Exploring a minibinder's interface with an insect thioredoxin domain

The starting design is a 64-residue minibinder that lays two helices and a trailing loop against its target, a thioredoxin domain-containing protein from Neoptera.

Target sequence: MLRAIGKTTPLLMESILKKTLSLSACSPKSFVIKDHFDFDKKVINSDLPIVVNFHAEWCEPCKLLTPKLTELLDENPDIDLAIVDVDTNIDLVHLFEVKAVPAVLAFRNGVVVDKFIGLVDANMIEELIEKLLRKKRL

Starting design: SKEYRRLLKKMNKRFAKEIKKVQEERKKKGLPPLSYEEIRKMYSRYLEEFMKELKEKGVEPSSQ

Folding the sequences together gives this model.
Amino acid sequence: MLRAIGKTTPLLMESILKKTLSLSACSPKSFVIKDHFDFDKKVINSDLPIVVNFHAEWCEPCKLLTPKLTELLDENPDIDLAIVDVDTNIDLVHLFEVKAVPAVLAFRNGVVVDKFIGLVDANMIEELIEKLLRKKRL
Amino acid sequence: SKEYRRLLKKMNKRFAKEIKKVQEERKKKGLPPLSYEEIRKMYSRYLEEFMKELKEKGVEPSSQ
């Protein structure tokens, strides 16, 4: 009994971690923006700071950035992640002058507080997260 | 502009092919794959060159 419990416990912990990581990849705090009205509701009018990731399916560097953002934001439930496809949101691309992908914009109280074009440095993402959380705590 | 977005897509496809080629060559030589930071620096150079070429050709985003 005790040896089976001890062995099962480590395997159960490993299974829980795998499920948690999978669920984090599909986290409800990460959402896809359908159009301009959806953006207004979920980003502009949000009570939480939002990190907005502009991407496209033809953008190979985007495939590296989005998992990195998801991983870092998974530890920070008070910041949401919004995904914007530039091919279906051309008006948002023009509005925020997103000149290339990938791009990261940080929103707080409906205002852009940071903008990064290209494949951003992982350290800059961490600094952005700390900046967003610091204002939240005040 | 439609031309601007077409050229941006072309640049990204060229980058993807270059990354694939470099990674295959490194694998053949027994070298580790490119890291996130190495790929980031390569793409940064691609973007910089792309923006310079667009300016020289007079192809601007819609805001210009």

The binder's first helix lies across target Trp58 and reaches Ile90, Lys99 and Ala100. Its second helix covers target Pro61, Leu64 and Leu119, while its tail rests by target His94 and Lys99. Both chains happen to have a Glu60 and a Pro61. Every structure here, and every gain, loss or tie in binding, is computed rather than measured.

1. Going by the prediction, would I regret ordering Arg5→Met? Prediction: no, binding improves. In the first helix, Arg5 rests against target Ile90, whereas methionine settles against target Trp58. An uncharged, flexible side chain probably suits these hydrophobic neighbours better. This candidate becomes the current lead.

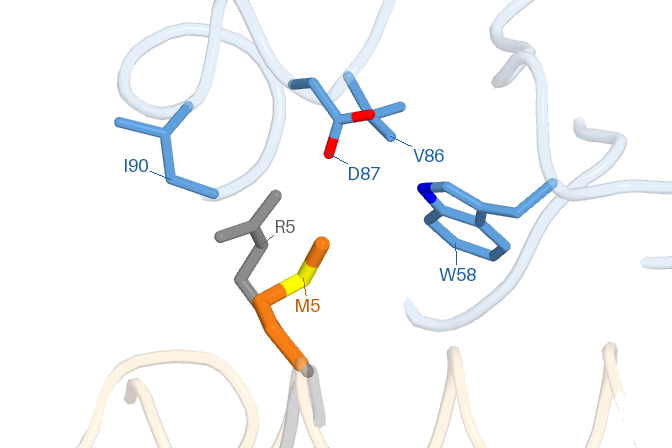
Arg5→Met, with the old side chain in gray, the new one in orange, and target Trp58, Val86, Asp87 and Ile90 in blue. Throughout, dashed lines are the polar contacts of just the one model drawn; the text goes by what most predictions agree on, which may be fewer bonds.

2. Is the Leu47→Met candidate expected to bind more strongly than the current lead? Prediction: no, far more weakly. Either side chain reaches target Ala100 from the second helix, but binder Met5 loses target Trp58 and binder Met51 loses target Lys99. Branched leucine may help hold the helices in position, and it stays.

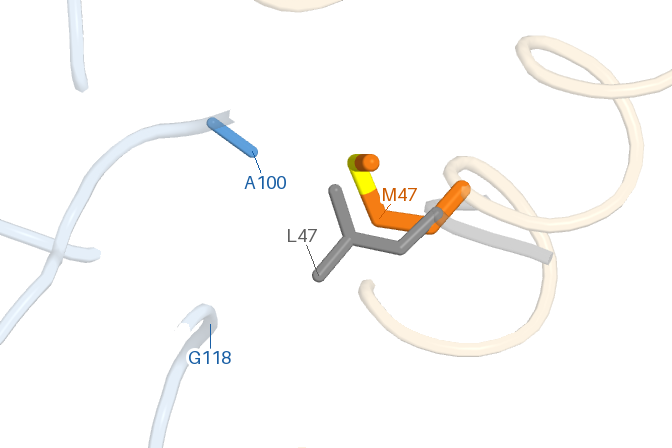
Leu47→Met beside target Ala100 and Gly118.

3. What does Ala16→Ser do to modelled binding? Prediction: nothing notable. Alanine sits against target Glu60, while serine only grazes that residue and Trp58. Binder Tyr4 also gains a hydrogen bond to the backbone of target Ala100. These small shifts may offset each other, and the lead keeps alanine.

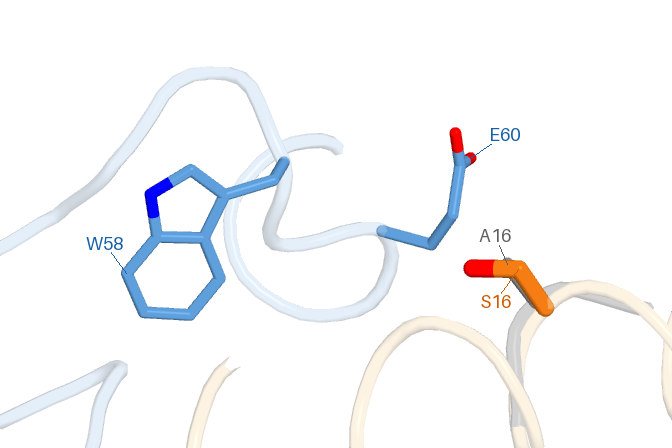
Ala16→Ser beside target Trp58 and Glu60.

4. Does Met5→Lys improve or worsen predicted binding? Prediction: it worsens it greatly. Methionine leans on target Trp58, but with lysine the binder cannot be placed reliably. Since arginine also trails methionine, a positive charge seems unwelcome here. Met5 stays.

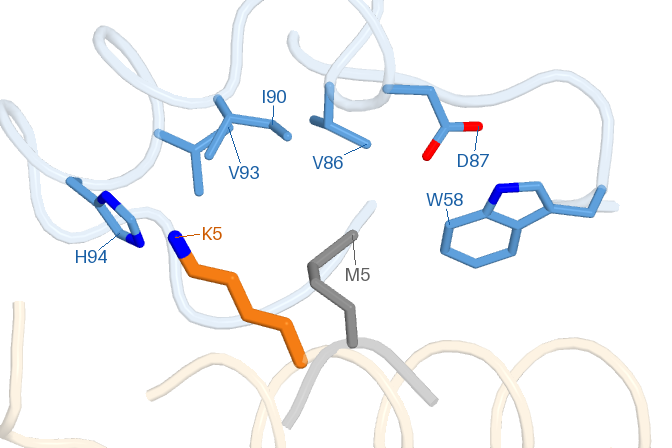
Met5→Lys with target Trp58, Val86, Asp87, Ile90, Val93 and His94.

5. What is the impact of Tyr43→Leu on computed binding strength? Prediction: it decreases. From the second helix, tyrosine touches target Pro61 and hydrogen-bonds to the backbone of Val101. Leucine keeps target Pro61 and adds Pro102, Gly118 and Leu119, but cannot make that bond. The first helix gains contacts too, while binder Met51 loses target Lys99. The extra packing apparently cannot repay the losses, so tyrosine remains.

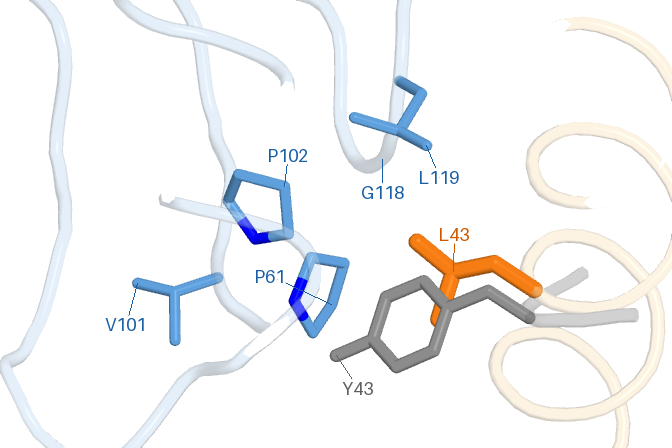
Tyr43→Leu among target Pro61, Val101, Pro102, Gly118 and Leu119.

6. Does Leu8→Tyr help or hurt? Prediction: it hurts badly. Leucine, in the first helix, fits against target Trp58 and Ala100, and the tyrosine candidate has no dependable bound arrangement. The larger ring and its polar tip may be a poor match for this nonpolar spot. The change is dropped.

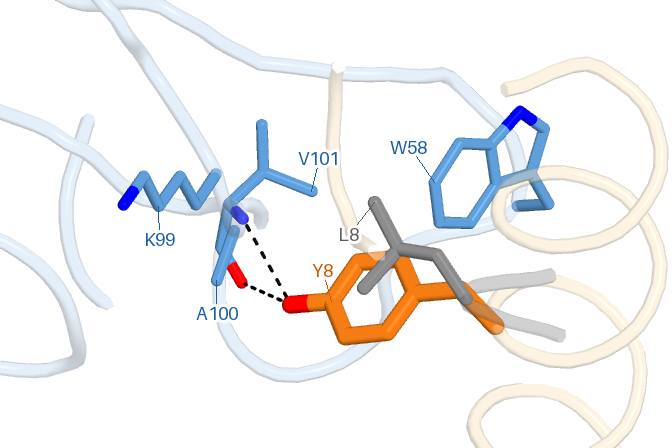
Leu8→Tyr with target Trp58, Lys99, Ala100 and Val101.

7. Is Ser1→Glu a change I should expect to regret ordering? Prediction: probably, as binding gets worse. Serine, at the very start of the binder, just brushes target His94. Glutamate makes fuller contact, and binder Tyr4 gains a hydrogen bond to the backbone of target Val98. These contacts do not explain the decline. Ser1 is retained.

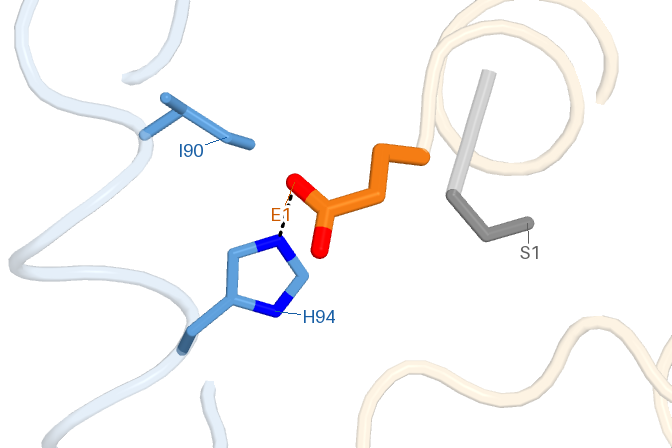
Ser1→Glu near target Ile90 and His94.

8. Is the Tyr43→Phe candidate predicted to be a stronger binder than the current lead? Prediction: no, weaker. Phenylalanine meets target Pro61, Pro102, Gly118 and Leu119, just as leucine does, and likewise lacks the bond to Val101. Keeping the ring is not enough, which points to tyrosine's hydroxyl as the valuable part. The lead keeps Tyr43.

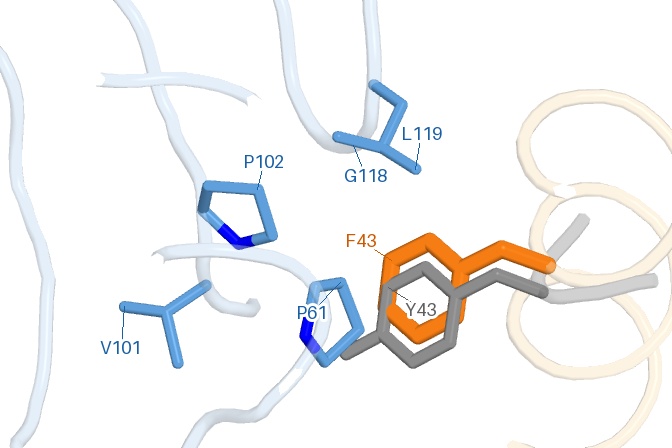
Tyr43→Phe among target Pro61, Val101, Pro102, Gly118 and Leu119.

9. What does Ala16→Arg do to computed binding? Prediction: it weakens it. Both residues touch target Glu60, and no salt bridge appears despite the opposite charges. The contacts leave the loss unexplained, though serine's neutral result suggests that small residues fit best. Alanine stays.

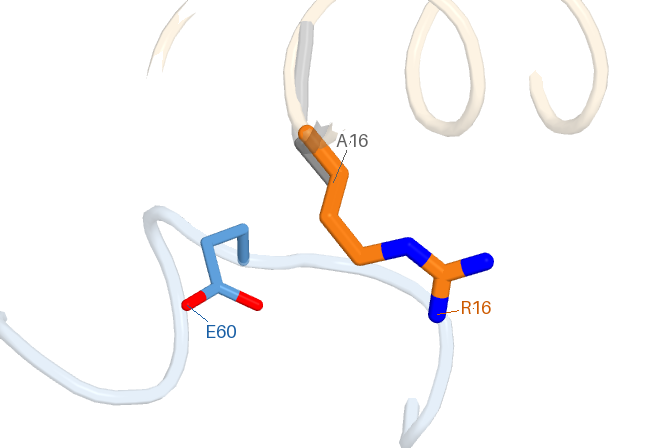
Ala16→Arg beside target Glu60.

10. Is Leu8→Lys expected to improve or worsen binding? Prediction: it worsens it sharply. Leucine's contacts with target Trp58 and Ala100 give way to a complex too uncertain to interpret. Burying a charge there is probably costly, and together with the tyrosine result this suggests a need for a medium-sized hydrophobic residue. Leu8 remains.

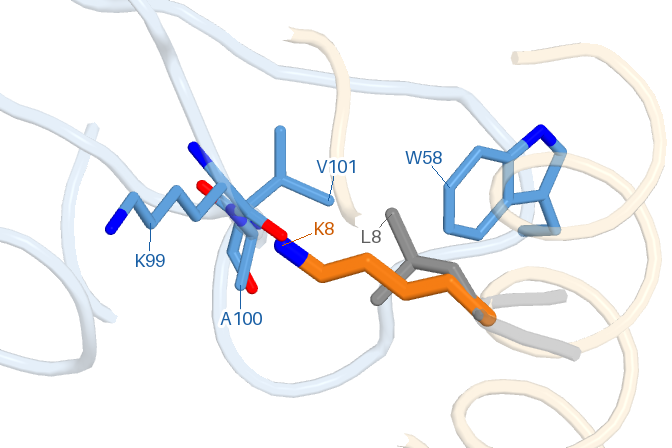
Leu8→Lys laid onto the earlier design's pose, with target Trp58, Lys99, Ala100 and Val101.

11. How does the binder change Glu60→Ser affect modelled binding strength? Prediction: it increases. This tail glutamate has no lasting contact with the target, while serine lightly touches target Glu97. Removing a negative charge near that acid may let the tail settle. Binder Tyr4 and Pro61 both gain target Val93, and Tyr4 hydrogen-bonds to the backbone of target Val98. Binder Met5 leaves target Trp58, and binder Glu37 is no longer close to the similarly charged target Asp121. This candidate becomes the current lead, carrying Met5 and Ser60.

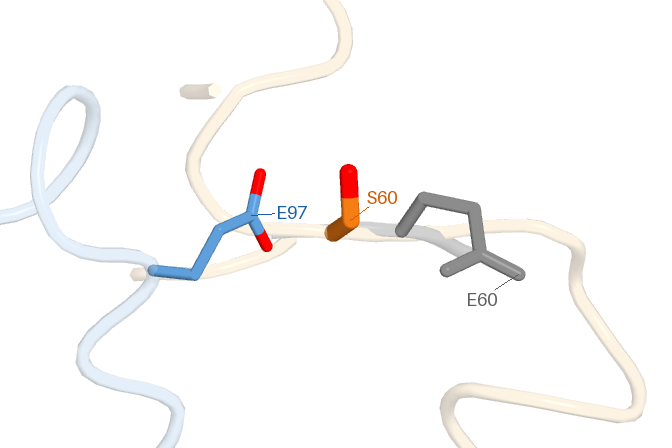
Binder Glu60→Ser near target Glu97.

12. Does Lys9→Trp help or hurt? Prediction: it hurts a great deal. In the current lead, lysine lies along target Trp58 and forms a salt bridge with Asp87. Tryptophan yields no trustworthy placement, plausibly because it removes the charge pairing while adding bulk. Lys9 is kept.

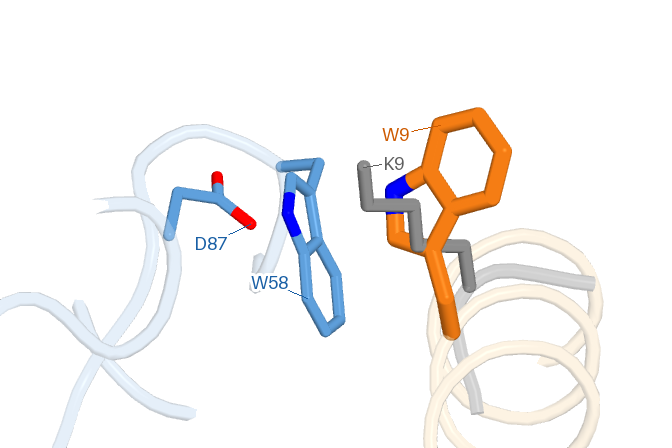
Lys9→Trp beside target Trp58 and Asp87.

13. Would I expect to regret ordering Leu8→Tyr now that the lead carries Ser60? Prediction: probably, as binding gets much worse. Leucine still sits against target Trp58 and Ala100, and tyrosine again leaves the binder's position unresolved. The altered tail does not seem to make this site more forgiving, so the lead stands.

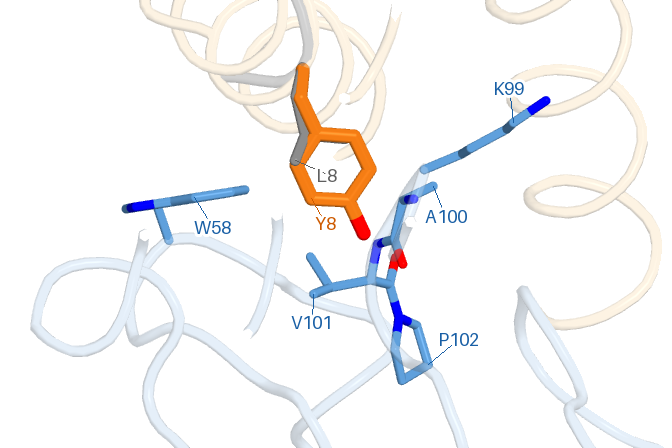
Leu8→Tyr laid onto the earlier design's pose, with target Trp58, Lys99, Ala100, Val101 and Pro102.

14. Is the Asn12→Ile candidate modelled as a stronger binder than the current lead? Prediction: no, far weaker. Asparagine touches target Trp58, but isoleucine finds no consistent partner. Along the same helix, Tyr4 loses target Val93, Met5 loses its current contact with target Ile90, and Lys9 loses its salt bridge. A branched, wholly nonpolar side chain may unseat the helix. The change is set aside.

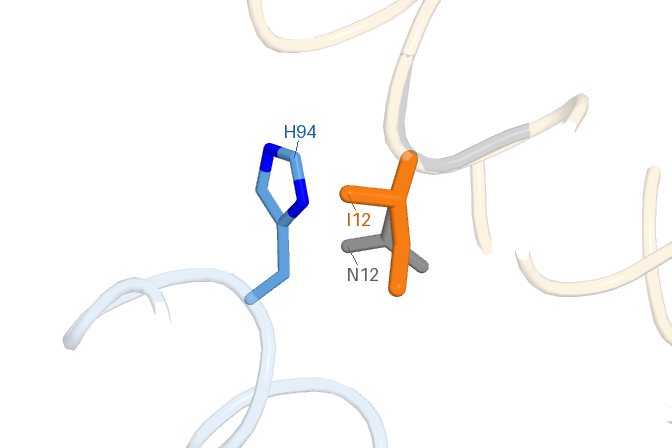
Asn12→Ile, with the old binder laid onto the new pose and target His94 drawn.

15. What does the binder change Pro61→His do to predicted binding? Prediction: little, as binding holds about steady. In the tail, proline contacts target Val93, Glu97 and Lys99, and its backbone hydrogen-bonds to His94. Histidine touches all of these and Val98, bonding instead to the Val98 backbone. Binder Tyr4 loses its own bond there and its contact with target Val93. With further shifts elsewhere, this looks like an even trade, and proline stays.

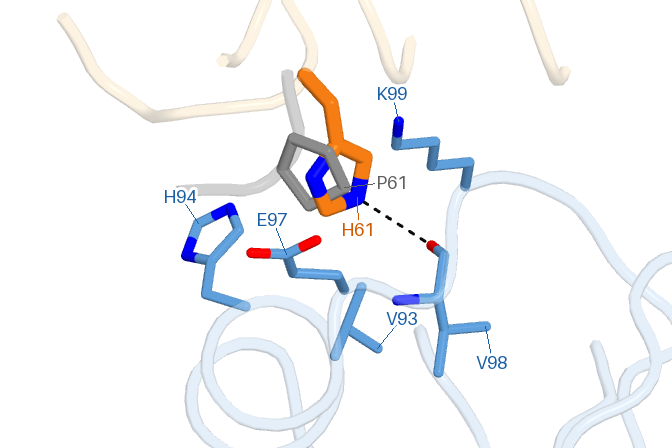
Binder Pro61→His with target Val93, His94, Glu97, Val98 and Lys99.

16. Does Asn12→His improve or worsen computed binding? Prediction: it improves it. Where asparagine reaches only target Trp58, histidine adds Cys59, Pro61 and Val101, and hydrogen-bonds to the Val101 backbone. Binder Tyr43 also gains target Pro102. A flat, polar ring seems to combine reach that asparagine lacks with hydrogen bonding that isoleucine cannot offer. The change is kept.

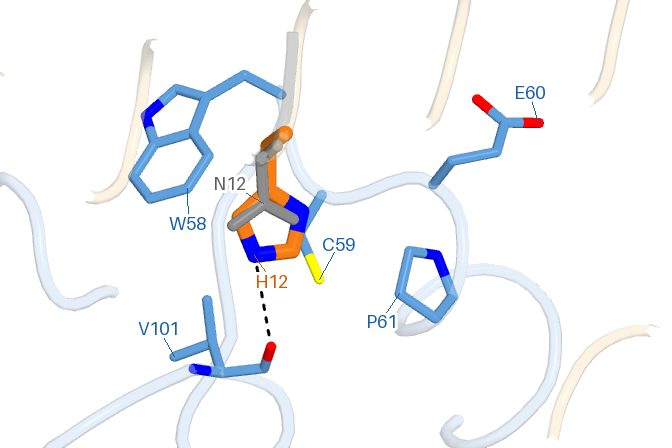
Asn12→His among target Trp58, Cys59, Glu60, Pro61 and Val101.

The best design overall combines Arg5→Met, Glu60→Ser and Asn12→His. It ranks far above the start in predicted binding, and its interface is modelled with confidence.

Final design: SKEYMRLLKKMHKRFAKEIKKVQEERKKKGLPPLSYEEIRKMYSRYLEEFMKELKEKGVSPSSQ

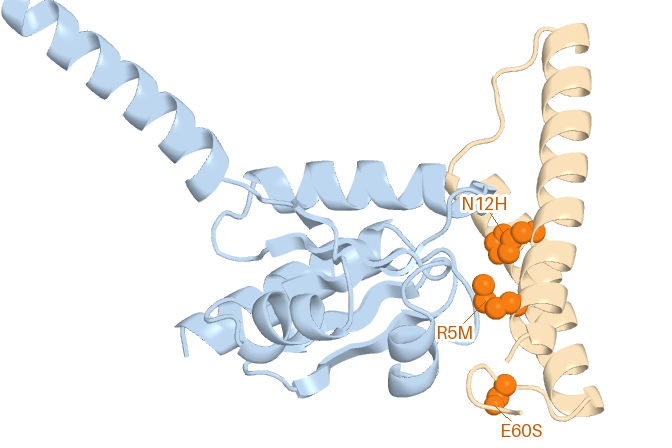
The whole final complex, with the target in pale blue, the binder in pale orange and side chains that differ from the start as orange spheres.

What does this target want from a binder? Around target Trp58, the predictions favor a medium-sized hydrophobic Leu8, a Lys9 that pairs with target Asp87, and a His12 that both packs and hydrogen-bonds. They prefer uncharged methionine at binder position 5 and a small residue at 16. Exposed target backbone is a recurring partner: binder His12 and Tyr43 bond to target Val101, binder Tyr4 to target Val98 and Lys99, and binder Tyr36 to target Val120, although Tyr4 and Tyr36 are never varied. In the binder's tail, serine is favored over glutamate at 60, while 61 accepts proline or histidine.

On the binder, the predictions argue against positive charge at 5 or 8, large rings at 8 or 9, isoleucine at 12 and even the mild swap of Leu47 for methionine. They also favor keeping the hydroxyl of Tyr43, since broader packing does not appear to make up for its hydrogen bond.